The target is a bacterial carrier domain-containing protein.

Target sequence: MTNEEITGKVQEIFRDVFQAPELVINPEMTANDVDKWDSLTHLTMIARVEEAFGFRFKLKEMVKMKNVGDMLIIINEKVNA

Starting antibody Fv, with heavy (H:) and light (L:) chains each numbered sequentially: VH: QVQLQESGPGLVKPSETLSLTCTVSGFSLSSYNLHWVRQAPGKGLEWLGVIYDEDLTFYNTPFTSRLTISVDTSKNQFSLKLSSVTAADTAVYYCARRDNNGEDHWGQGTLVTVSS VL: EIVLTQSPDFQSVTPKEKVTITCRASQSVSKALHWYQQKPDQSPKLLIKHISELLSGIPSRFSGSGSGTDFTLTINSLEAEDAATYYCQQSLSSPLTFGQGTKLEIK

All structures and binding outcomes below are computed, not measured.

## Round 1

L:Ser30→His, L:Ala32→Leu and L:His50→Tyr are applied to the starting design, the first parent. The serine contacts target Val34 and Asp35, the alanine meets Asp33, and the histidine touches Asn32 and hydrogen-bonds to Asp33. The set reads as a large loss for predicted binding. No reliable pose emerges. Larger side chains may crowd this patch, but none can be blamed individually.

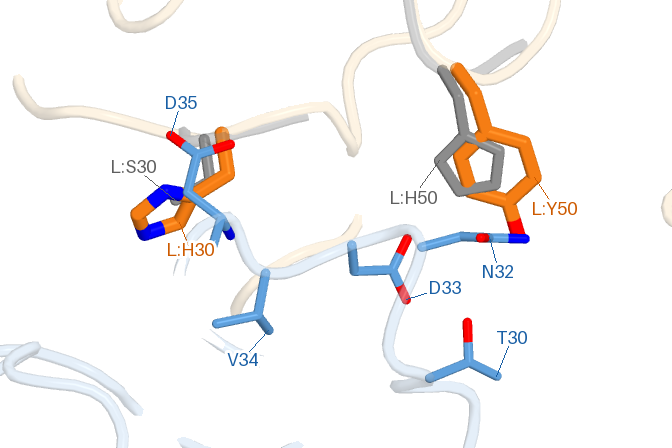
L:Ser30→His and L:His50→Tyr overlaid on the parent's pose, with old side chains gray, new ones orange, and target Asn32, Asp33, Val34 and Asp35 blue. Each close-up shows one of several predicted models, with close polar atoms joined by dashes; the description keeps to bonds found in a majority of the models.

## Round 2

L:Leu55→Gln alters a CDR-L2 residue with no consistent target contact. The variant roughly keeps its predicted affinity and is not adopted. Glutamine also makes no lasting contact, which probably explains the tolerance.

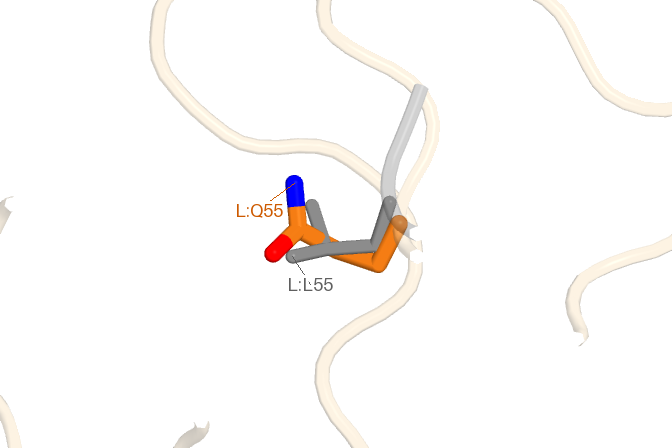
L:Leu55→Gln, with no target residue near enough to draw.

## Round 3

H:Val50→Thr changes a CDR-H2 residue resting on target Pro27. The variant is flagged as probably looser than the parent in the model. Threonine only grazes the proline, suggesting that a hydroxyl is a poor substitute for a methyl against this nonpolar ring.

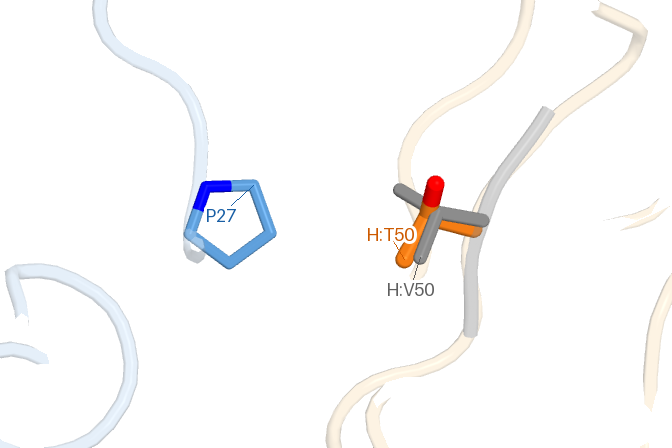
H:Val50→Thr beside target Pro27.

## Round 4

L:Gln27→Tyr replaces a CDR-L1 residue that brushes target Glu22. Its predicted effect on binding is essentially nil, and the parent stands. Tyrosine remains just as peripheral, apparently finding little surface for its ring.

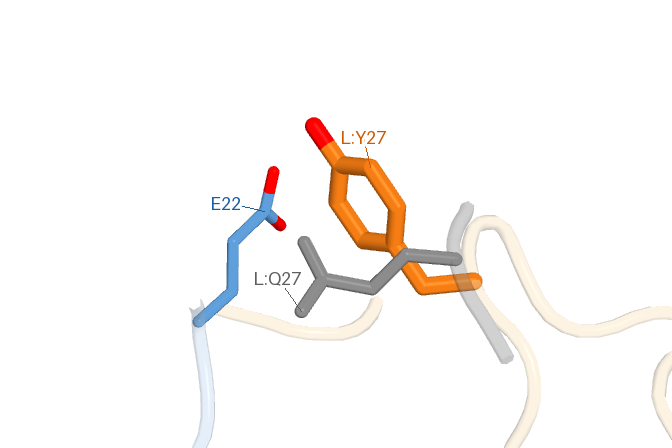
L:Gln27→Tyr beside target Glu22.

## Round 5

H:Phe58→Leu removes a CDR-H2 ring lying against target Thr7 and Pro27. Computed affinity is greatly decreased relative to the parent. The complex cannot be modelled confidently; leucine may be too small to cover the same surface.

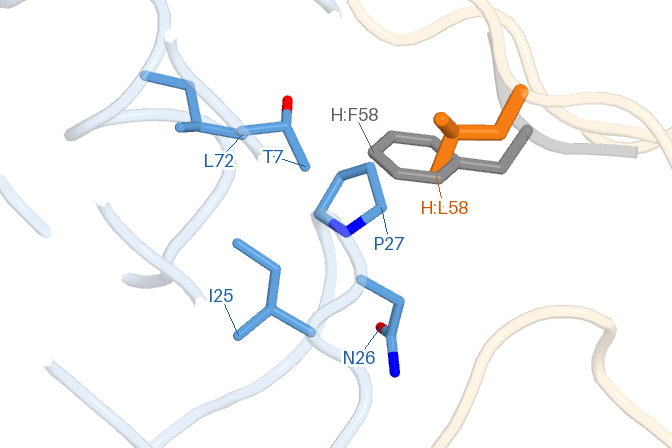
H:Phe58→Leu with target Thr7, Pro27 and Leu72.

## Round 6

H:Tyr52→Leu, L:Ser30→Arg and L:Leu96→Phe are combined. The tyrosine contacts target Pro27, Gly69 and Ile73 and hydrogen-bonds to Asn67 and Asp70. The serine meets target Val34 and Asp35, while the leucine skims Asn26 and Glu28. Put simply, this binder is predicted to stick far less tightly. Its placement is uncertain. Losing the tyrosine's ring and hydroxyl is a plausible cause, though either light-chain mutation could contribute.

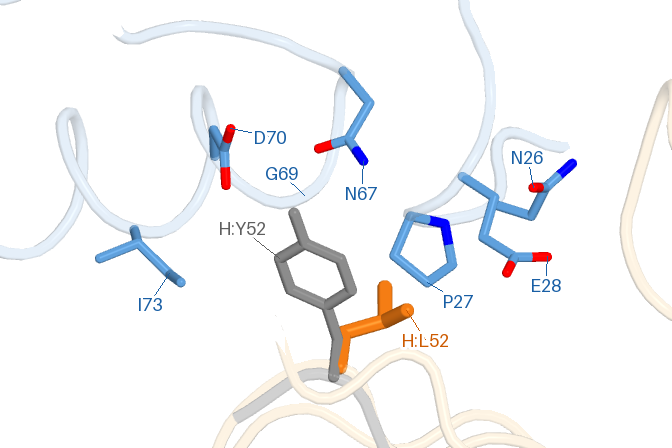
H:Tyr52→Leu overlaid on the parent's pose, with target Pro27, Asn67, Gly69, Asp70 and Ile73.

## Round 7

L:Ser93→Arg replaces a CDR-L3 residue that hydrogen-bonds to the backbone of target Val24. The prediction amounts to a large loss for binding. No dependable pose results, and arginine is probably too long to reproduce that close-range bond.

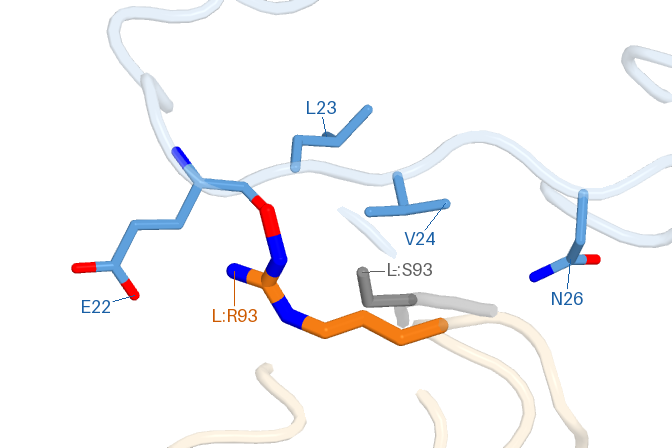
L:Ser93→Arg with target Glu22, Leu23, Val24 and Asn26.

## Round 8

H:Asn33→Arg, L:Lys31→Glu and L:Ser93→Asp alter residues that, respectively, hydrogen-bond to target Glu28, touch Asn32 and bond to the Val24 backbone. The variant loses much of its predicted affinity. Its contacts cannot be assigned. The new carboxylates may be repelled by this acidic surface, or arginine may not fit, but the effects are inseparable here.

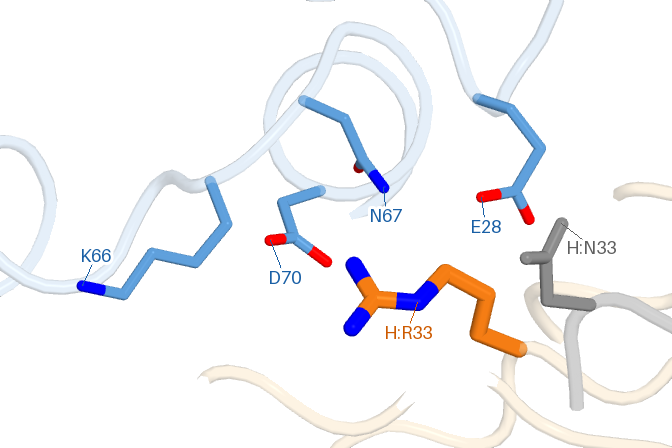
H:Asn33→Arg with target Glu28, Lys66, Asn67 and Asp70.

## Round 9

L:Ser93→Leu puts a nonpolar side chain where serine bonds to the target Val24 backbone. The model flags it as probably far looser than the parent. There is no trustworthy pose. Leucine cannot form the side-chain hydrogen bond, and together with arginine it suggests a need for a small polar residue.

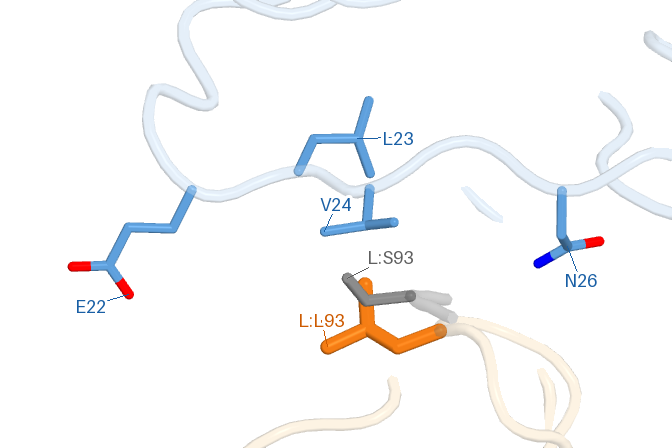
L:Ser93→Leu with target Glu22, Leu23, Val24 and Asn26.

## Round 10

H:Ser31→Asn, H:Asn100→Asp and L:Leu55→Gln are made together. H:Asn100 grazes target Lys66, and the other two lack persistent contacts. Their predicted effect is to improve binding, and the variant becomes the parent. H:Asn31 now brushes target Lys66 and Asp70, H:Asp100 still grazes Lys66, and L:Gln55 stays unengaged. Since the glutamine alone was neutral, the heavy-chain pair seems the likelier source, perhaps through charge attraction to Lys66.

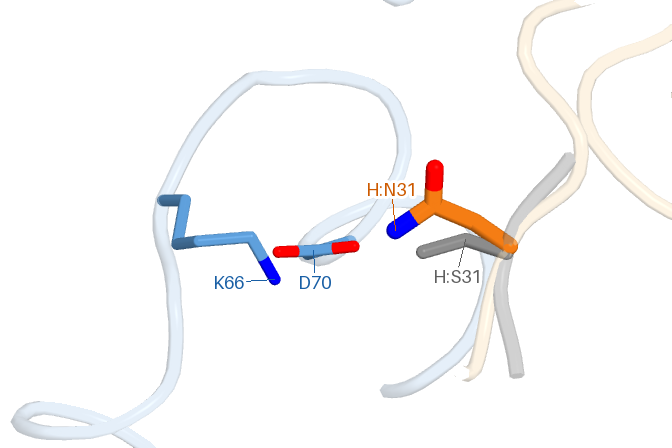
H:Ser31→Asn with target Lys66 and Asp70.

## Round 11

H:Asp53→Asn neutralizes a CDR-H2 residue lying against target Ile73. Modelled affinity is increased relative to the parent, and the mutation is carried forward. Asparagine keeps that contact. H:Tyr52 now touches target Glu28, while H:Asn33 loses its packing and hydrogen bond there, and H:Asp55 loses its backbone bond to target Asn3. A neutral amide is probably easier to bury beside isoleucine than a carboxylate.

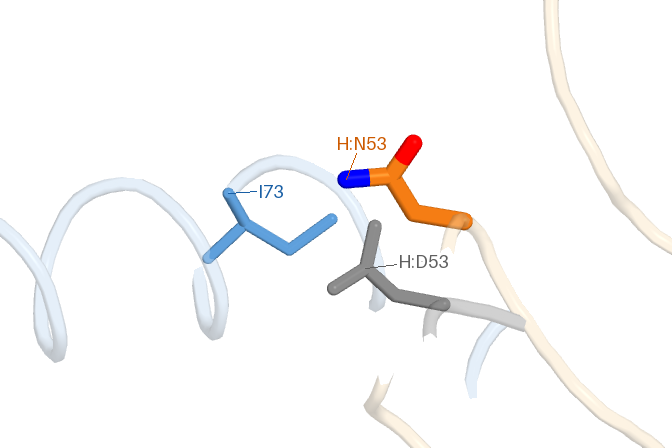
H:Asp53→Asn beside target Ile73.

## Round 12

H:Leu29→Ile shifts the branch point of a CDR-H1 side chain with no stable target contact. In short, the binder is predicted to stick much more tightly, and it becomes the parent. Isoleucine does not engage the target either, but H:Asn33 now lies against target Pro27 and Glu28. H:Tyr52 hydrogen-bonds to target Lys66 and releases Asn67 and Glu28. Repacking beneath the loop may be responsible, though the contacts do not explain the size of the gain.

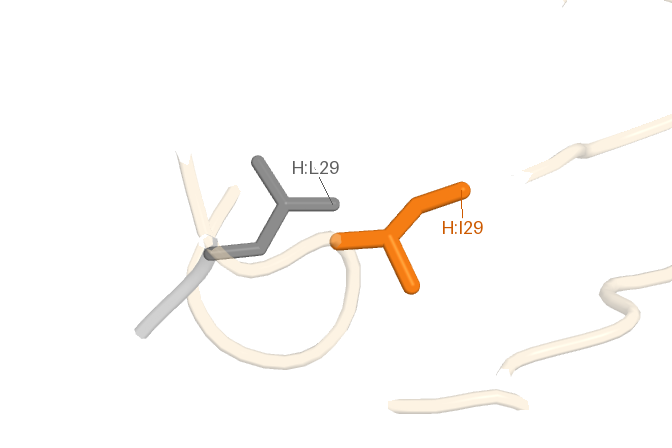
H:Leu29→Ile, with the previous binder overlaid on the new pose and no target residue near enough to draw.

## Round 13

L:Ser30→Lys replaces a serine that, in this parent, hydrogen-bonds to target Asp35 and to the backbones of Asp33 and Asp35. The result reads as a large loss for predicted binding. No convincing pose is found. Despite its complementary charge, lysine probably cannot replace a short hydroxyl held so close to the backbone.

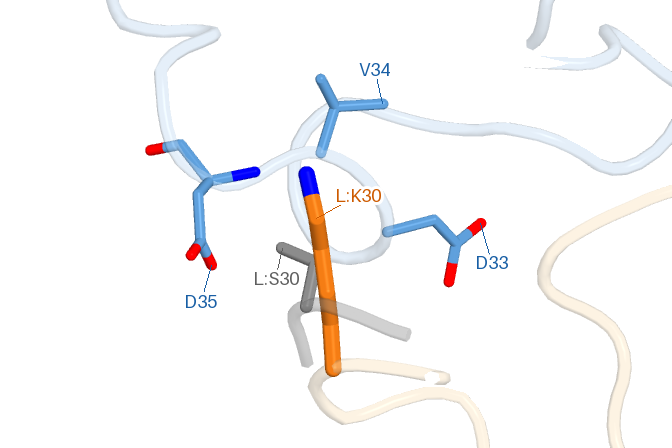
L:Ser30→Lys with target Asp33, Val34 and Asp35.

## Round 14

H:Leu56→Val shortens a CDR-H2 side chain touching target Asn3, Gly69 and Leu72. The variant loses predicted affinity. Valine keeps Leu72 but exchanges the others for Pro27 and Ile73, and H:Phe58 gains contact with target Asn26. Leucine's longer reach appears to suit the site better.

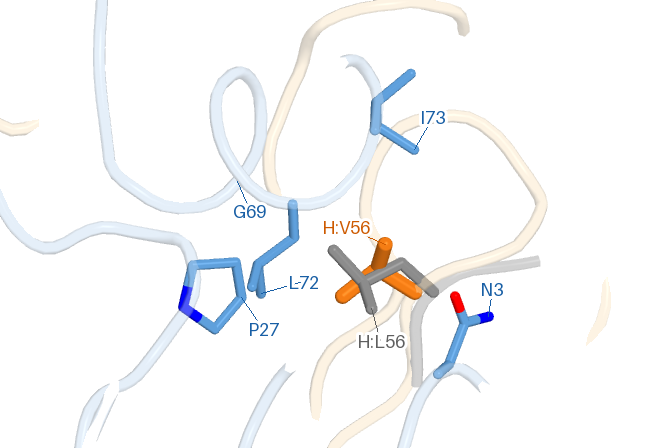
H:Leu56→Val with target Asn3, Pro27, Gly69, Leu72 and Ile73.

## Round 15

H:Asn53→Asp, H:Asp104→Glu and L:Gln55→Val are combined. Of the old residues, only H:Asn53 has a steady partner, target Ile73. The set is flagged in the model as probably far looser than the parent. H:Asp53 still meets Ile73, and the other two remain unengaged. H:Tyr52 switches from target Lys66 back to Asn67, H:Asn33 trades Pro27 for a hydrogen bond to Glu28, and H:Phe58 loses Leu72. Round 11 makes the restored charge a likely contributor, although it is not isolated here.

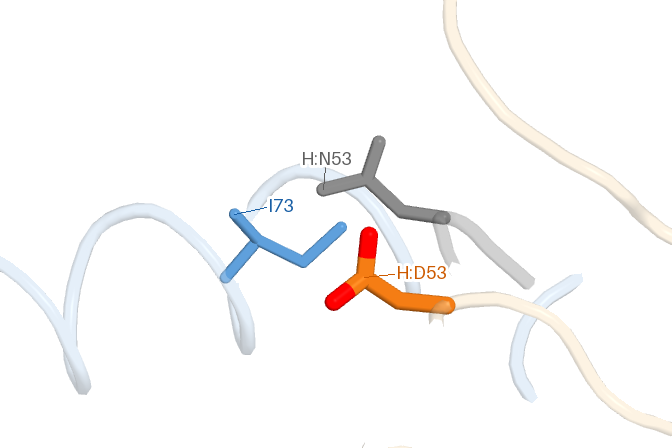
H:Asn53→Asp beside target Ile73.

## Round 16

H:Phe58→Leu is tried in the current parent, where the ring touches target Thr7, Pro27 and Leu72. Its predicted effect is to reduce binding sharply. Leucine contacts only target Asn26, supporting the inference that this patch needs a broad aromatic side chain.

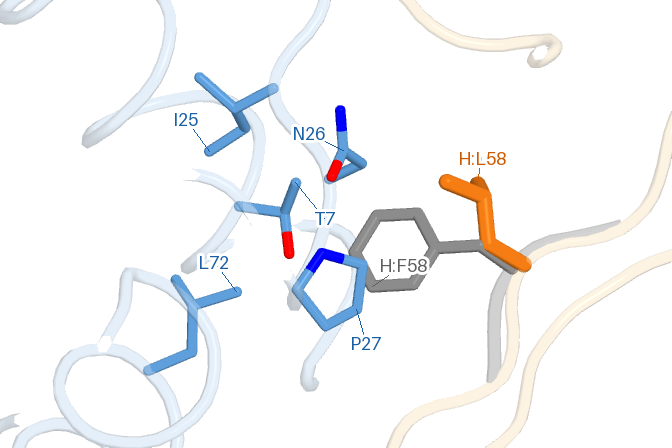
H:Phe58→Leu with target Thr7, Asn26, Pro27 and Leu72.

## Round 17

L:Lys31→Arg changes a CDR-L1 residue that touches target Asn32 and Asp33 and shares a backbone hydrogen bond with the latter. Computed affinity roughly matches that of the parent, which is retained. Arginine keeps the backbone bond and trades the packing for a hydrogen bond to the Asn32 backbone, apparently an even exchange with the charge preserved.

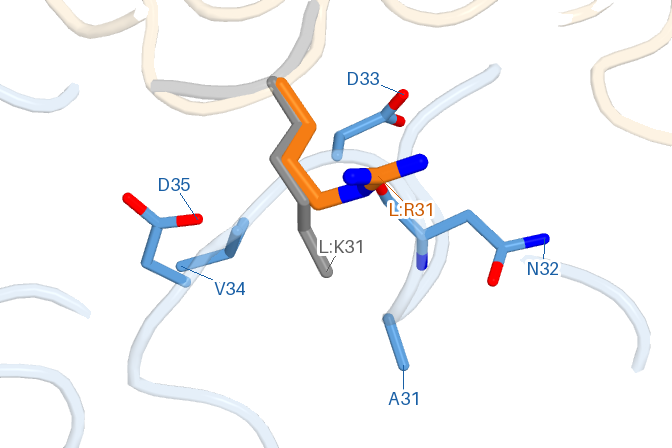
L:Lys31→Arg with target Asn32 and Asp33.

## Final design

The best design comes from round 12 and is predicted to bind far better than the start. It carries H:Leu29→Ile, H:Ser31→Asn, H:Asp53→Asn, H:Asn100→Asp and L:Leu55→Gln, and its interface is modelled with confidence.

Final sequence: VH: QVQLQESGPGLVKPSETLSLTCTVSGFSISNYNLHWVRQAPGKGLEWLGVIYNEDLTFYNTPFTSRLTISVDTSKNQFSLKLSSVTAADTAVYYCARRDDNGEDHWGQGTLVTVSS VL: EIVLTQSPDFQSVTPKEKVTITCRASQSVSKALHWYQQKPDQSPKLLIKHISELQSGIPSRFSGSGSGTDFTLTINSLEAEDAATYYCQQSLSSPLTFGQGTKLEIK

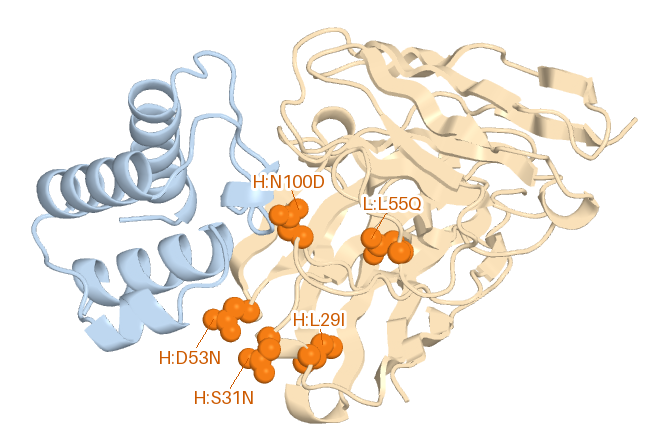
The final complex, with the target pale blue, the binder pale orange, and side chains that differ from the start as orange spheres.

The predictions favor a nonpolar CDR-H2 face over target Pro27, Leu72 and Ile73, with valine at H:50, leucine at H:56 and an aromatic ring at H:58. H:Tyr52 adds packing and hydrogen bonds to target Lys66 and Asp70, though it is never mutated alone. A neutral amide is preferred at H:53, and isoleucine at the noncontacting H:29.

Polar side chains complete the modelled interface. H:His35 hydrogen-bonds to target Glu28, and H:Arg98 forms a salt bridge with it. H:Asp100 bonds to target Thr30, despite like charges nearby on Glu28 and Asp33, and L:His50 bonds to Asp33. Small hydroxyl side chains are favored at L:30 and L:93, where they reach the target backbone. The single mutations at L:27, L:31 and L:55 change little.

The predictions argue against enlarging either serine, even to add a complementary charge, and against shrinking H:Leu56 or H:Phe58, making H:50 polar, or placing a negative charge at H:53.